# Substitutions in a Minibinder Against a Histidine Kinase

The target is a histidine kinase from Phascolarctobacterium.

Target sequence: MRELALHILDIAQNSVAAGARHIWLTVSENEQGYFVFSVRDDGKGMDSEMLQRVCDPFVTSRTTRKVGMGIPFIDMVTQQCGGHLELQSALGKGTELTAYFAADNIDRPPLGDIVSSVQVLLAGAPQLELEFAYNGANGSLVFRTQEVREILGEACDFANPEIYAWLGAYLKEQLAQVQGKEV

Starting binder: SPLTKEERKRREKRRRIKALEKAVEEVEENLEEVKKNGGKVKGFLGPQLQFFQIAYNSIKNAEGSDEESEKRLEELAKRIEKIEEEAEKQ

Structure prediction before any mutation:
Amino acid sequence: MRELALHILDIAQNSVAAGARHIWLTVSENEQGYFVFSVRDDGKGMDSEMLQRVCDPFVTSRTTRKVGMGIPFIDMVTQQCGGHLELQSALGKGTELTAYFAADNIDRPPLGDIVSSVQVLLAGAPQLELEFAYNGANGSLVFRTQEVREILGEACDFANPEIYAWLGAYLKEQLAQVQGKEV
Amino acid sequence: SPLTKEERKRREKRRRIKALEKAVEEVEENLEEVKKNGGKVKGFLGPQLQFFQIAYNSIKNAEGSDEESEKRLEELAKRIEKIEEEAEKQ
Repeated sequence: MRELALHILDIAQNSVAAGARHIWLTVSENEQGYFVFSVRDDGKGMDSEMLQRVCDPFVTSRTTRKVGMGIPFIDMVTQQCGGHLELQSALGKGTELTAYFAADNIDRPPLGDIVSSVQVLLAGAPQLELEFAYNGANGSLVFRTQEVREILGEACDFANPEIYAWLGAYLKEQLAQVQGKEV
Repeated sequence: SPLTKEERKRREKRRRIKALEKAVEEVEENLEEVKKNGGKVKGFLGPQLQFFQIAYNSIKNAEGSDEESEKRLEELAKRIEKIEEEAEKQ
């Protein structure tokens, strides 16, 4: 059973492939009784016909790589966990995917290593700006690559080993202060 | 008239110094609040100090040096060192 952080990475990488320059990633441990994650981007977006295709498990399983199981898999898991999936997109308007899981459902896959997912995403997408927000049981954090780039300027390269390592340590410390148990 | 290449570099270096000064100020303010409340600052400051060192070295080595920038960078180095010393006492 794959952790949610790997699925979130796949979704965010699709946003980059769709031409996104900005991604807003939010994870909330309890939003009115739901564990919620959301990935919003400013990429190309999809029209209604494209949306039907990406939601169709038959089309997706025949045309996508084994690794990116895609939107139908997340849709199935959310429904199994007492929640649902919302997907909004329009051509030229980007895409927003929001996944809801009942907060107390024991069948929900763990979040897993979201820090590594953020590190890998940023290292592979040098032109991307990310806003990562985490709303945990013990507080909230917001991380914005724009703030890092404002200081580091042209030296802002998340594939640089020193910056990559710093980001991992920083986000782990930040999450440790806000996360509840067994996310 | 458009700015010379040297003037653009000086302005960019000063802008980055200002941004780092703001980030350091925020940590100084947070450190003072934690000390008022009797808390400890240990774990959080490690990665933050690592970032400050990366940023400081990057800015210091950038083109566009002038007397003001060097003075401000010298003061930033002292402020970062003070934060490190405060963290070690905890």

All structures and binding changes here are computed, not measured, and reflect how a predictive model judges each interface.

## The periphery and the surface around target I151 and E162

The first mutant is V41G+N61E. Neither V41, in a binder loop, nor N61, on binder helix 2, has a lasting contact with the target. Predicted affinity increases, and this mutant becomes the incumbent, the best design so far and the basis for further substitutions. The new residues make no steady contacts either, so the contacts do not explain the gain, and neither substitution can be credited alone.

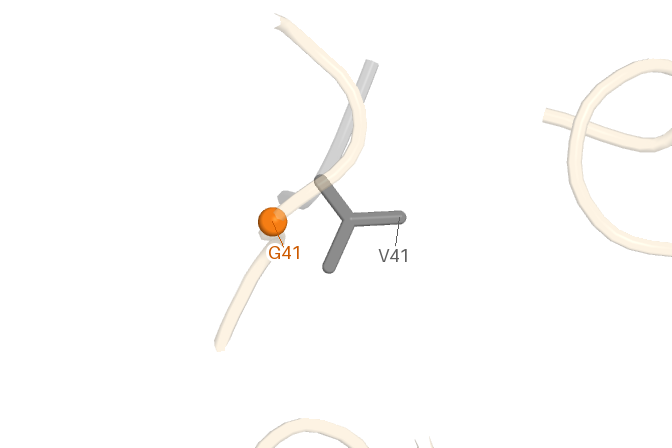
V41G, with no target residue near enough to draw; close-ups show the old side chain in gray, the new in orange and target residues in blue. Dashes in these pictures mark polar contacts in a single prediction; the text follows the consensus of the predictions, so the two can differ.

I54R replaces a helix 2 isoleucine that rests against target E162 and I163. Computed binding goes down sharply, and the incumbent stays. The arginine forms a salt bridge with E162 and still touches I163, but binder R15 and F44 lose hydrogen bonds to the target. A long, charged side chain probably fits this partly nonpolar site too poorly for the salt bridge to compensate.

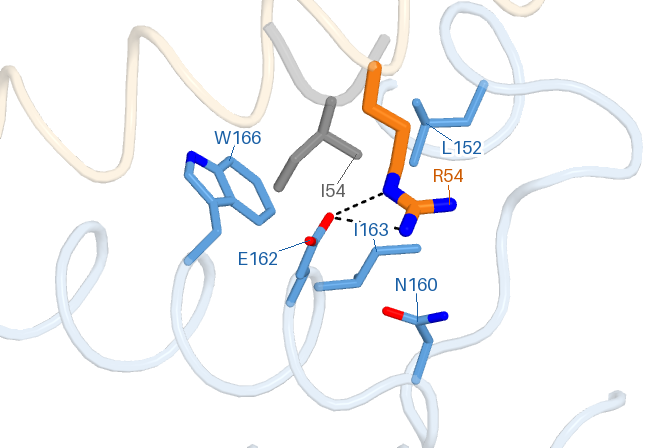
I54R beside target L152, N160, E162, I163 and W166.

On helix 1, A19I enlarges an alanine that lies against target I151. Predicted affinity decreases relative to the incumbent. The isoleucine still meets I151, but its binder neighbor L20 no longer does, while binder I54 and S58 gain contacts with target L152. The added bulk may shift how the two helices sit.

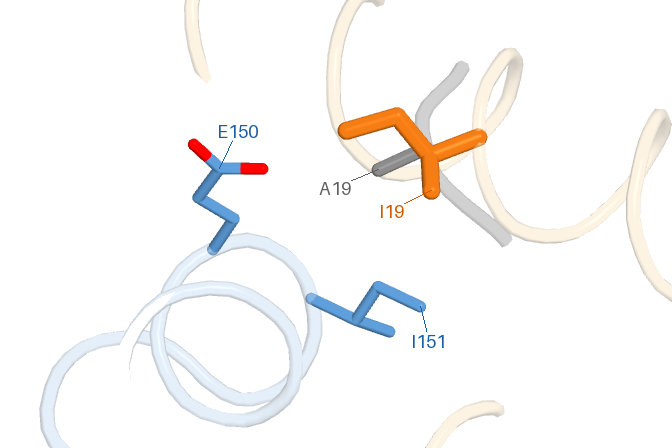
A19I with target E150 and I151.

R10K+S58E changes a helix 1 arginine with no steady target contact and a helix 2 serine that grazes target L152 and A155. Computed binding goes down. K10 stays clear of the target, E58 settles against A155, and binder I54 loses target I163. Glutamate may be unwelcome beside these nonpolar residues, although the pair does not isolate its effect.

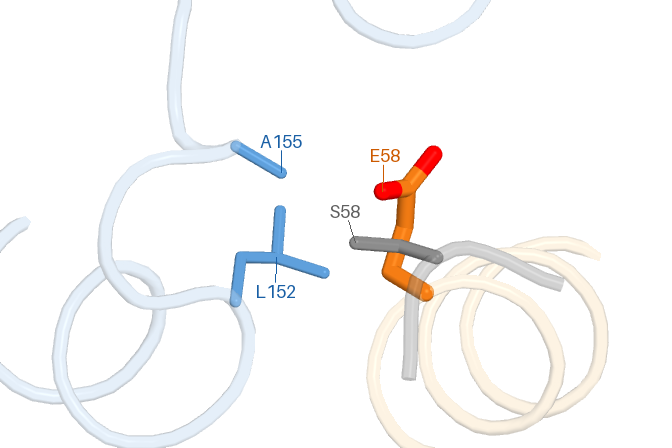
S58E near target L152 and A155.

## Helix 2 and the scaffold

P47I replaces a helix 2 proline that contacts target A169, Y170 and E173 and whose backbone hydrogen-bonds to target W166. Predicted affinity is essentially unchanged, so the proline is retained. Isoleucine covers the same three residues without the hydrogen bond, and binder F44 and Q48 now reach Y170. The gains and losses plausibly cancel.

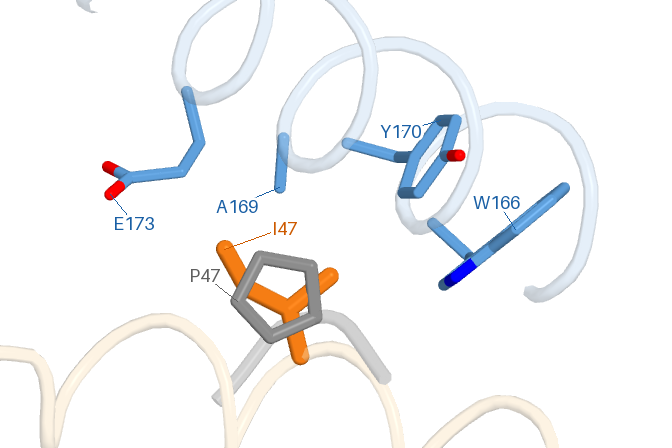
P47I with target W166, A169, Y170 and E173.

Farther along helix 2, A55I alters an alanine that only brushes target I151 and L152. The result is a large decrease in predicted affinity. Isoleucine presses against both residues, while binder L20 loses its contact with I151. The likely explanation is crowding: a small residue here may leave room for the target to nestle against both binder helices.

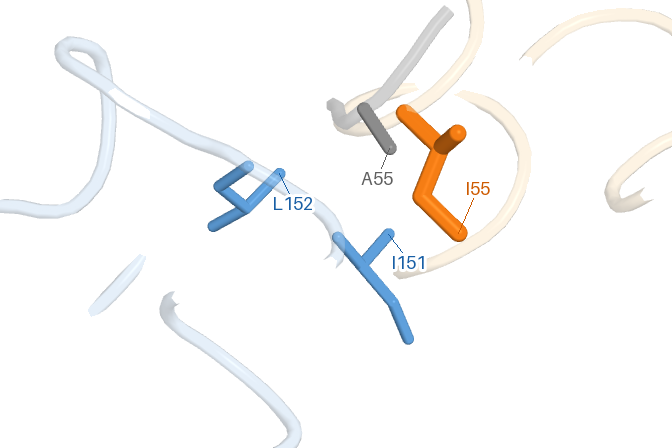
A55I beside target I151 and L152.

P47V returns to the proline that meets target W166, A169, Y170 and E173. Computed binding holds level, and the incumbent stands. Valine keeps A169 and Y170 but gives up E173 and the hydrogen bond to W166. As with isoleucine, a modest nonpolar side chain seems sufficient here.

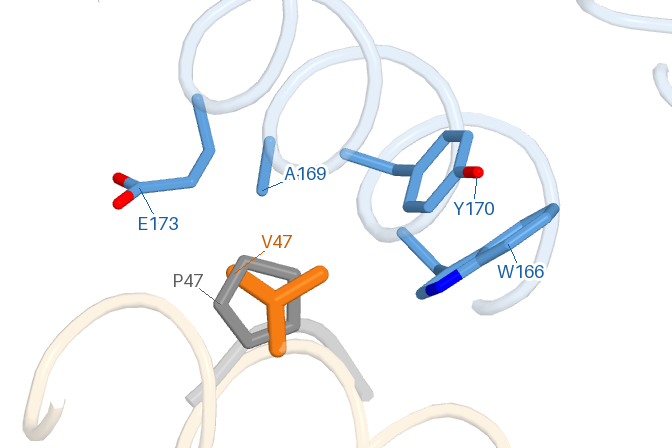
P47V with target W166, A169, Y170 and E173.

E70D shortens an acidic residue on helix 3 that has no regular partner on the target. Predicted affinity stays about the same, and the substitution is set aside. Aspartate preserves the charge and also makes no contact. The backbone hydrogen bond from binder F44 to target E173 disappears, as it does in both P47 mutants, which suggests that it contributes little.

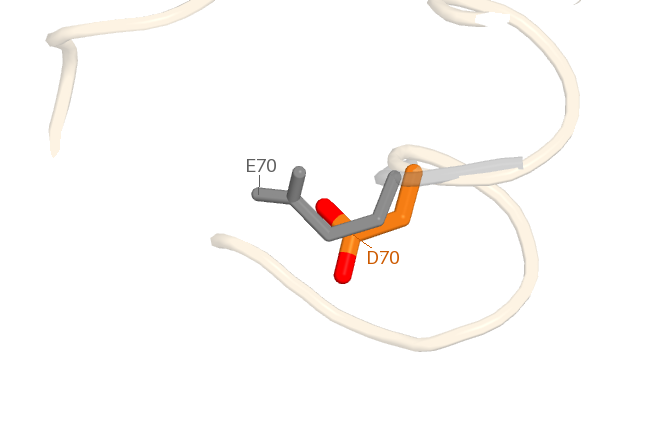
E70D, with no target residue close enough to show.

## The target helices bearing Y170 and I151

F44L changes a helix 2 phenylalanine whose only steady contact is that backbone hydrogen bond to target E173. Computed binding goes up, and F44L joins V41G+N61E in the incumbent. In place of the bond, leucine lies against target Y170, E173, Q174 and Q177. Its smaller, branched side chain probably fits this helical surface better than a rigid ring, using the carbon atoms of polar side chains as a packing surface.

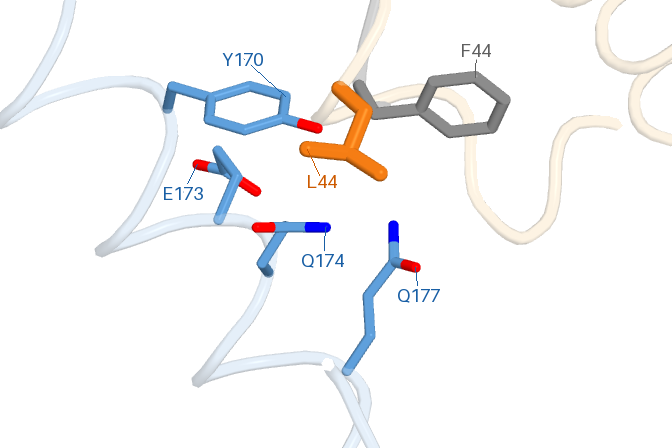
F44L among target Y170, E173, Q174 and Q177.

R15Q replaces a helix 1 arginine that leans on target E150 and hydrogen-bonds to its backbone. There is no appreciable change in predicted affinity, and R15 remains. Glutamine makes neither contact, so these interactions appear dispensable.

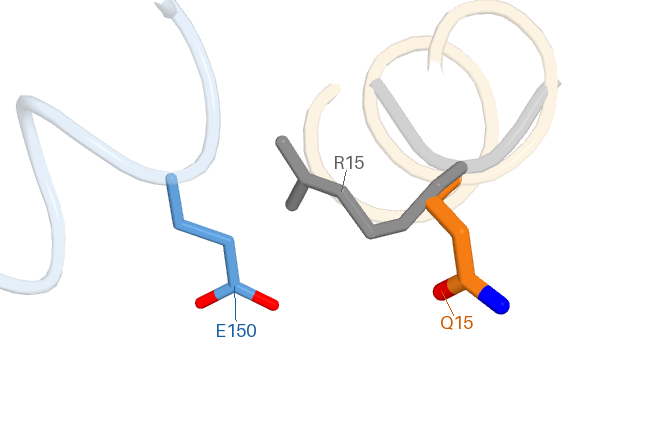
R15Q near target E150.

F51I acts on a helix 2 phenylalanine that touches target V148, I151, L152 and W166. Predicted affinity decreases. Isoleucine reaches only L152 and W166, and binder R16 and L20 also lose contacts with this patch. The broad aromatic ring apparently spans a hydrophobic surface that the shorter side chain cannot cover.

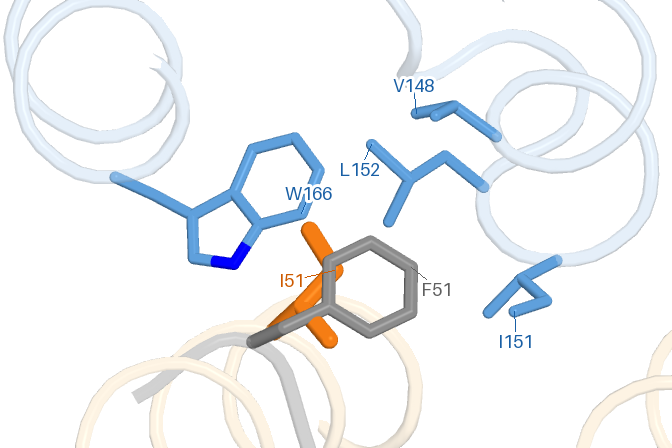
F51I with target V148, I151, L152 and W166.

Next door, Q50R puts a positive charge where glutamine rests on target W166. Computed binding is comparable to that of the incumbent, which is kept. Arginine maintains the W166 contact, while binder I54 loses target I163. Either side chain can presumably lay its methylene groups against the tryptophan.

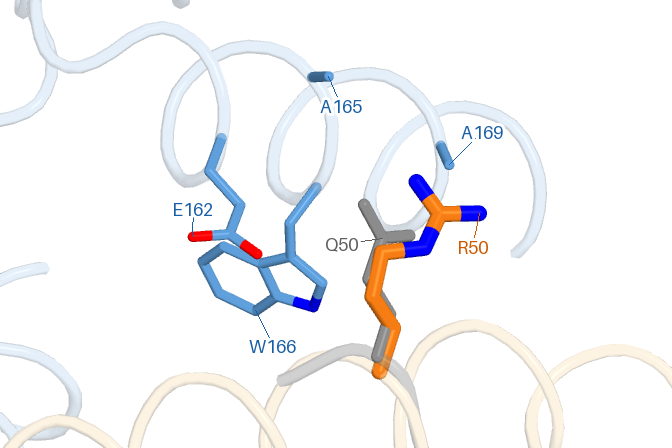
Q50R with target E162, A165, W166 and A169.

A23V enlarges a helix 1 alanine at the fringe of target I151. Predicted affinity scarcely moves, and the alanine stays. Valine also only skims I151. Binder R15, R16 and L20 lose contacts, but binder S58 gains a hydrogen bond to the backbone of target L152, which may offset them.

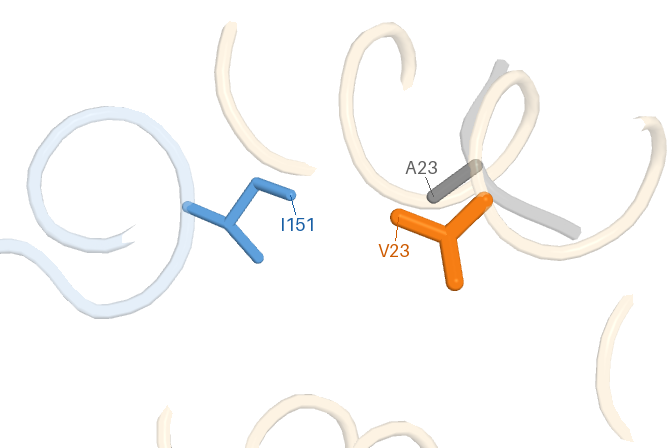
A23V near target I151.

G43Y places a large ring on helix 2, where glycine makes only glancing contact with target E173. Computed binding goes down. Tyrosine finds no steady partner, and the adjacent binder L44 loses target Y170, Q174 and Q177. Glycine may permit the backbone shape or close approach that seats the leucine.

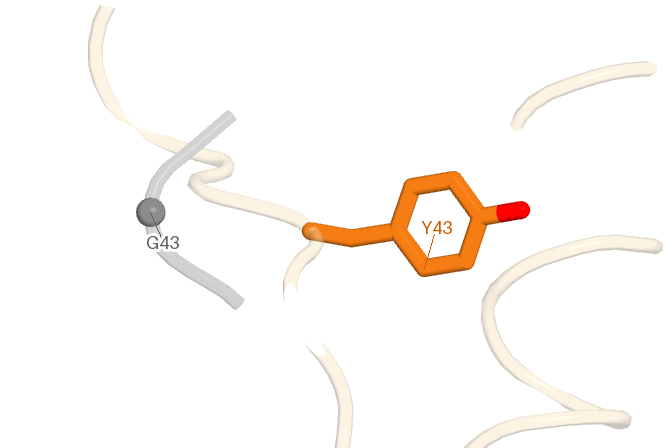
G43Y, with the old binder laid onto the new pose and no target residue near enough to draw.

Q50K exchanges the glutamine lying on target W166 for lysine. Predicted affinity is much the same, leaving the incumbent in place. Lysine keeps W166 and adds a salt bridge to target E162, while binder I54 again loses target I163. A surface salt bridge often yields little because both charges must shed water, and that may apply here.

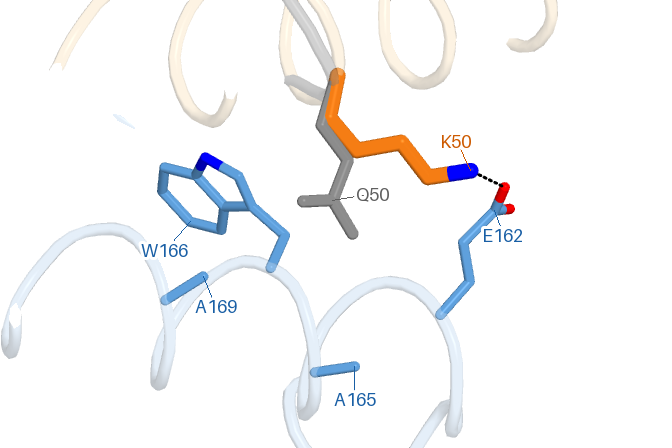
Q50K with target E162, A165, W166 and A169.

On helix 1, L20F replaces a leucine in contact with target I151. Predicted affinity increases, and the substitution enters the incumbent. Phenylalanine has the same partner, and binder R15 loses its hydrogen bond to target E150. The ring may cover I151 more fully, although the contacts alone do not account for the gain.

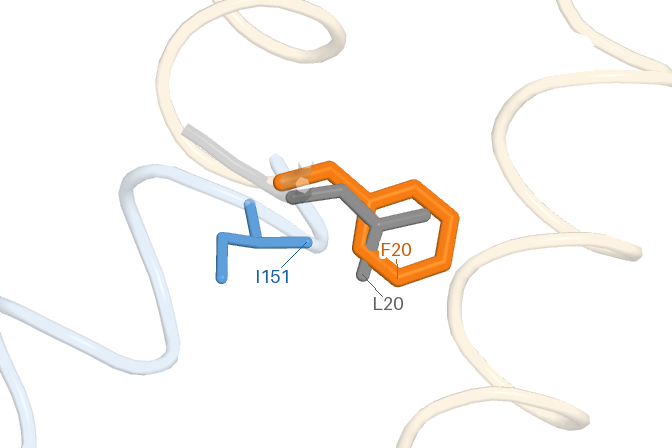
L20F beside target I151.

L44E+P47V changes the leucine lying against target Y170, E173, Q174 and Q177 together with the proline that meets target W166, A169 and Y170. Computed binding goes down. Glutamate hydrogen-bonds to Q174 and Q177, and through its backbone to E173, but loses Y170; valine loses the bond to W166. Because P47V alone is neutral in an earlier incumbent, L44E is the likelier cause, perhaps by trading nonpolar packing for a negative charge beside E173.

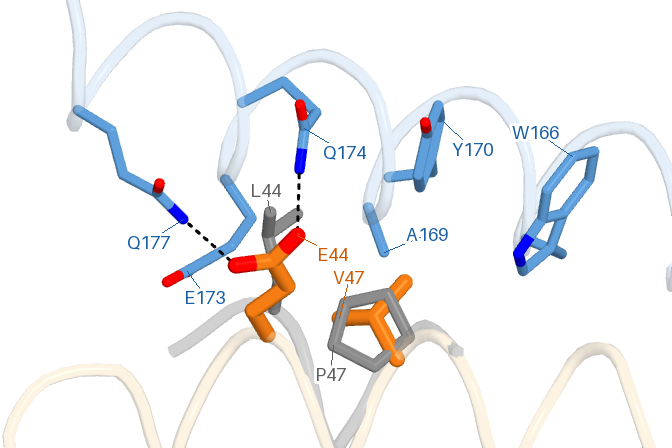
L44E+P47V with target W166, A169, Y170, E173, Q174 and Q177.

## The whole interface

The best design is V41G+N61E+F44L+L20F. Its predicted affinity is far above that of the starting binder, and its interface is modelled with confidence. In this complex, the backbone of binder G41 also hydrogen-bonds to target Q177.

Final binder: SPLTKEERKRREKRRRIKAFEKAVEEVEENLEEVKKNGGKGKGLLGPQLQFFQIAYNSIKEAEGSDEESEKRLEELAKRIEKIEEEAEKQ

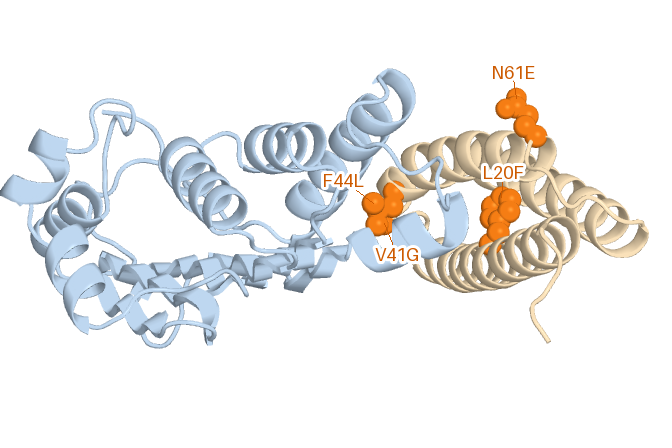
The final complex, with the target in pale blue, the binder in pale orange and side chains that differ from the start as orange spheres.

The predictions favor well-fitted nonpolar side chains on two adjoining target surfaces. On the first, binder F51 spans target V148, I151, L152 and W166, flanked by an aromatic residue at position 20 against I151 and isoleucine at 54 against target L152, E162, I163 and W166. Binder R16 adds hydrogen bonds to the target backbone, though no mutant tests its importance. On the second, leucine at 44 fits the target helix from Y170 to Q177, with proline, valine or isoleucine acceptable at 47.

The predictions disfavor extra bulk at binder A19, G43 and especially A55, arginine at 54, loss of the ring at 51, and probably glutamate at 44. Binder positions 15 and 50 tolerate the polar alternatives tried, and neither added salt bridge to target E162 raises computed binding. What the models reward at this target is close hydrophobic packing, with small neighboring residues that leave room for it.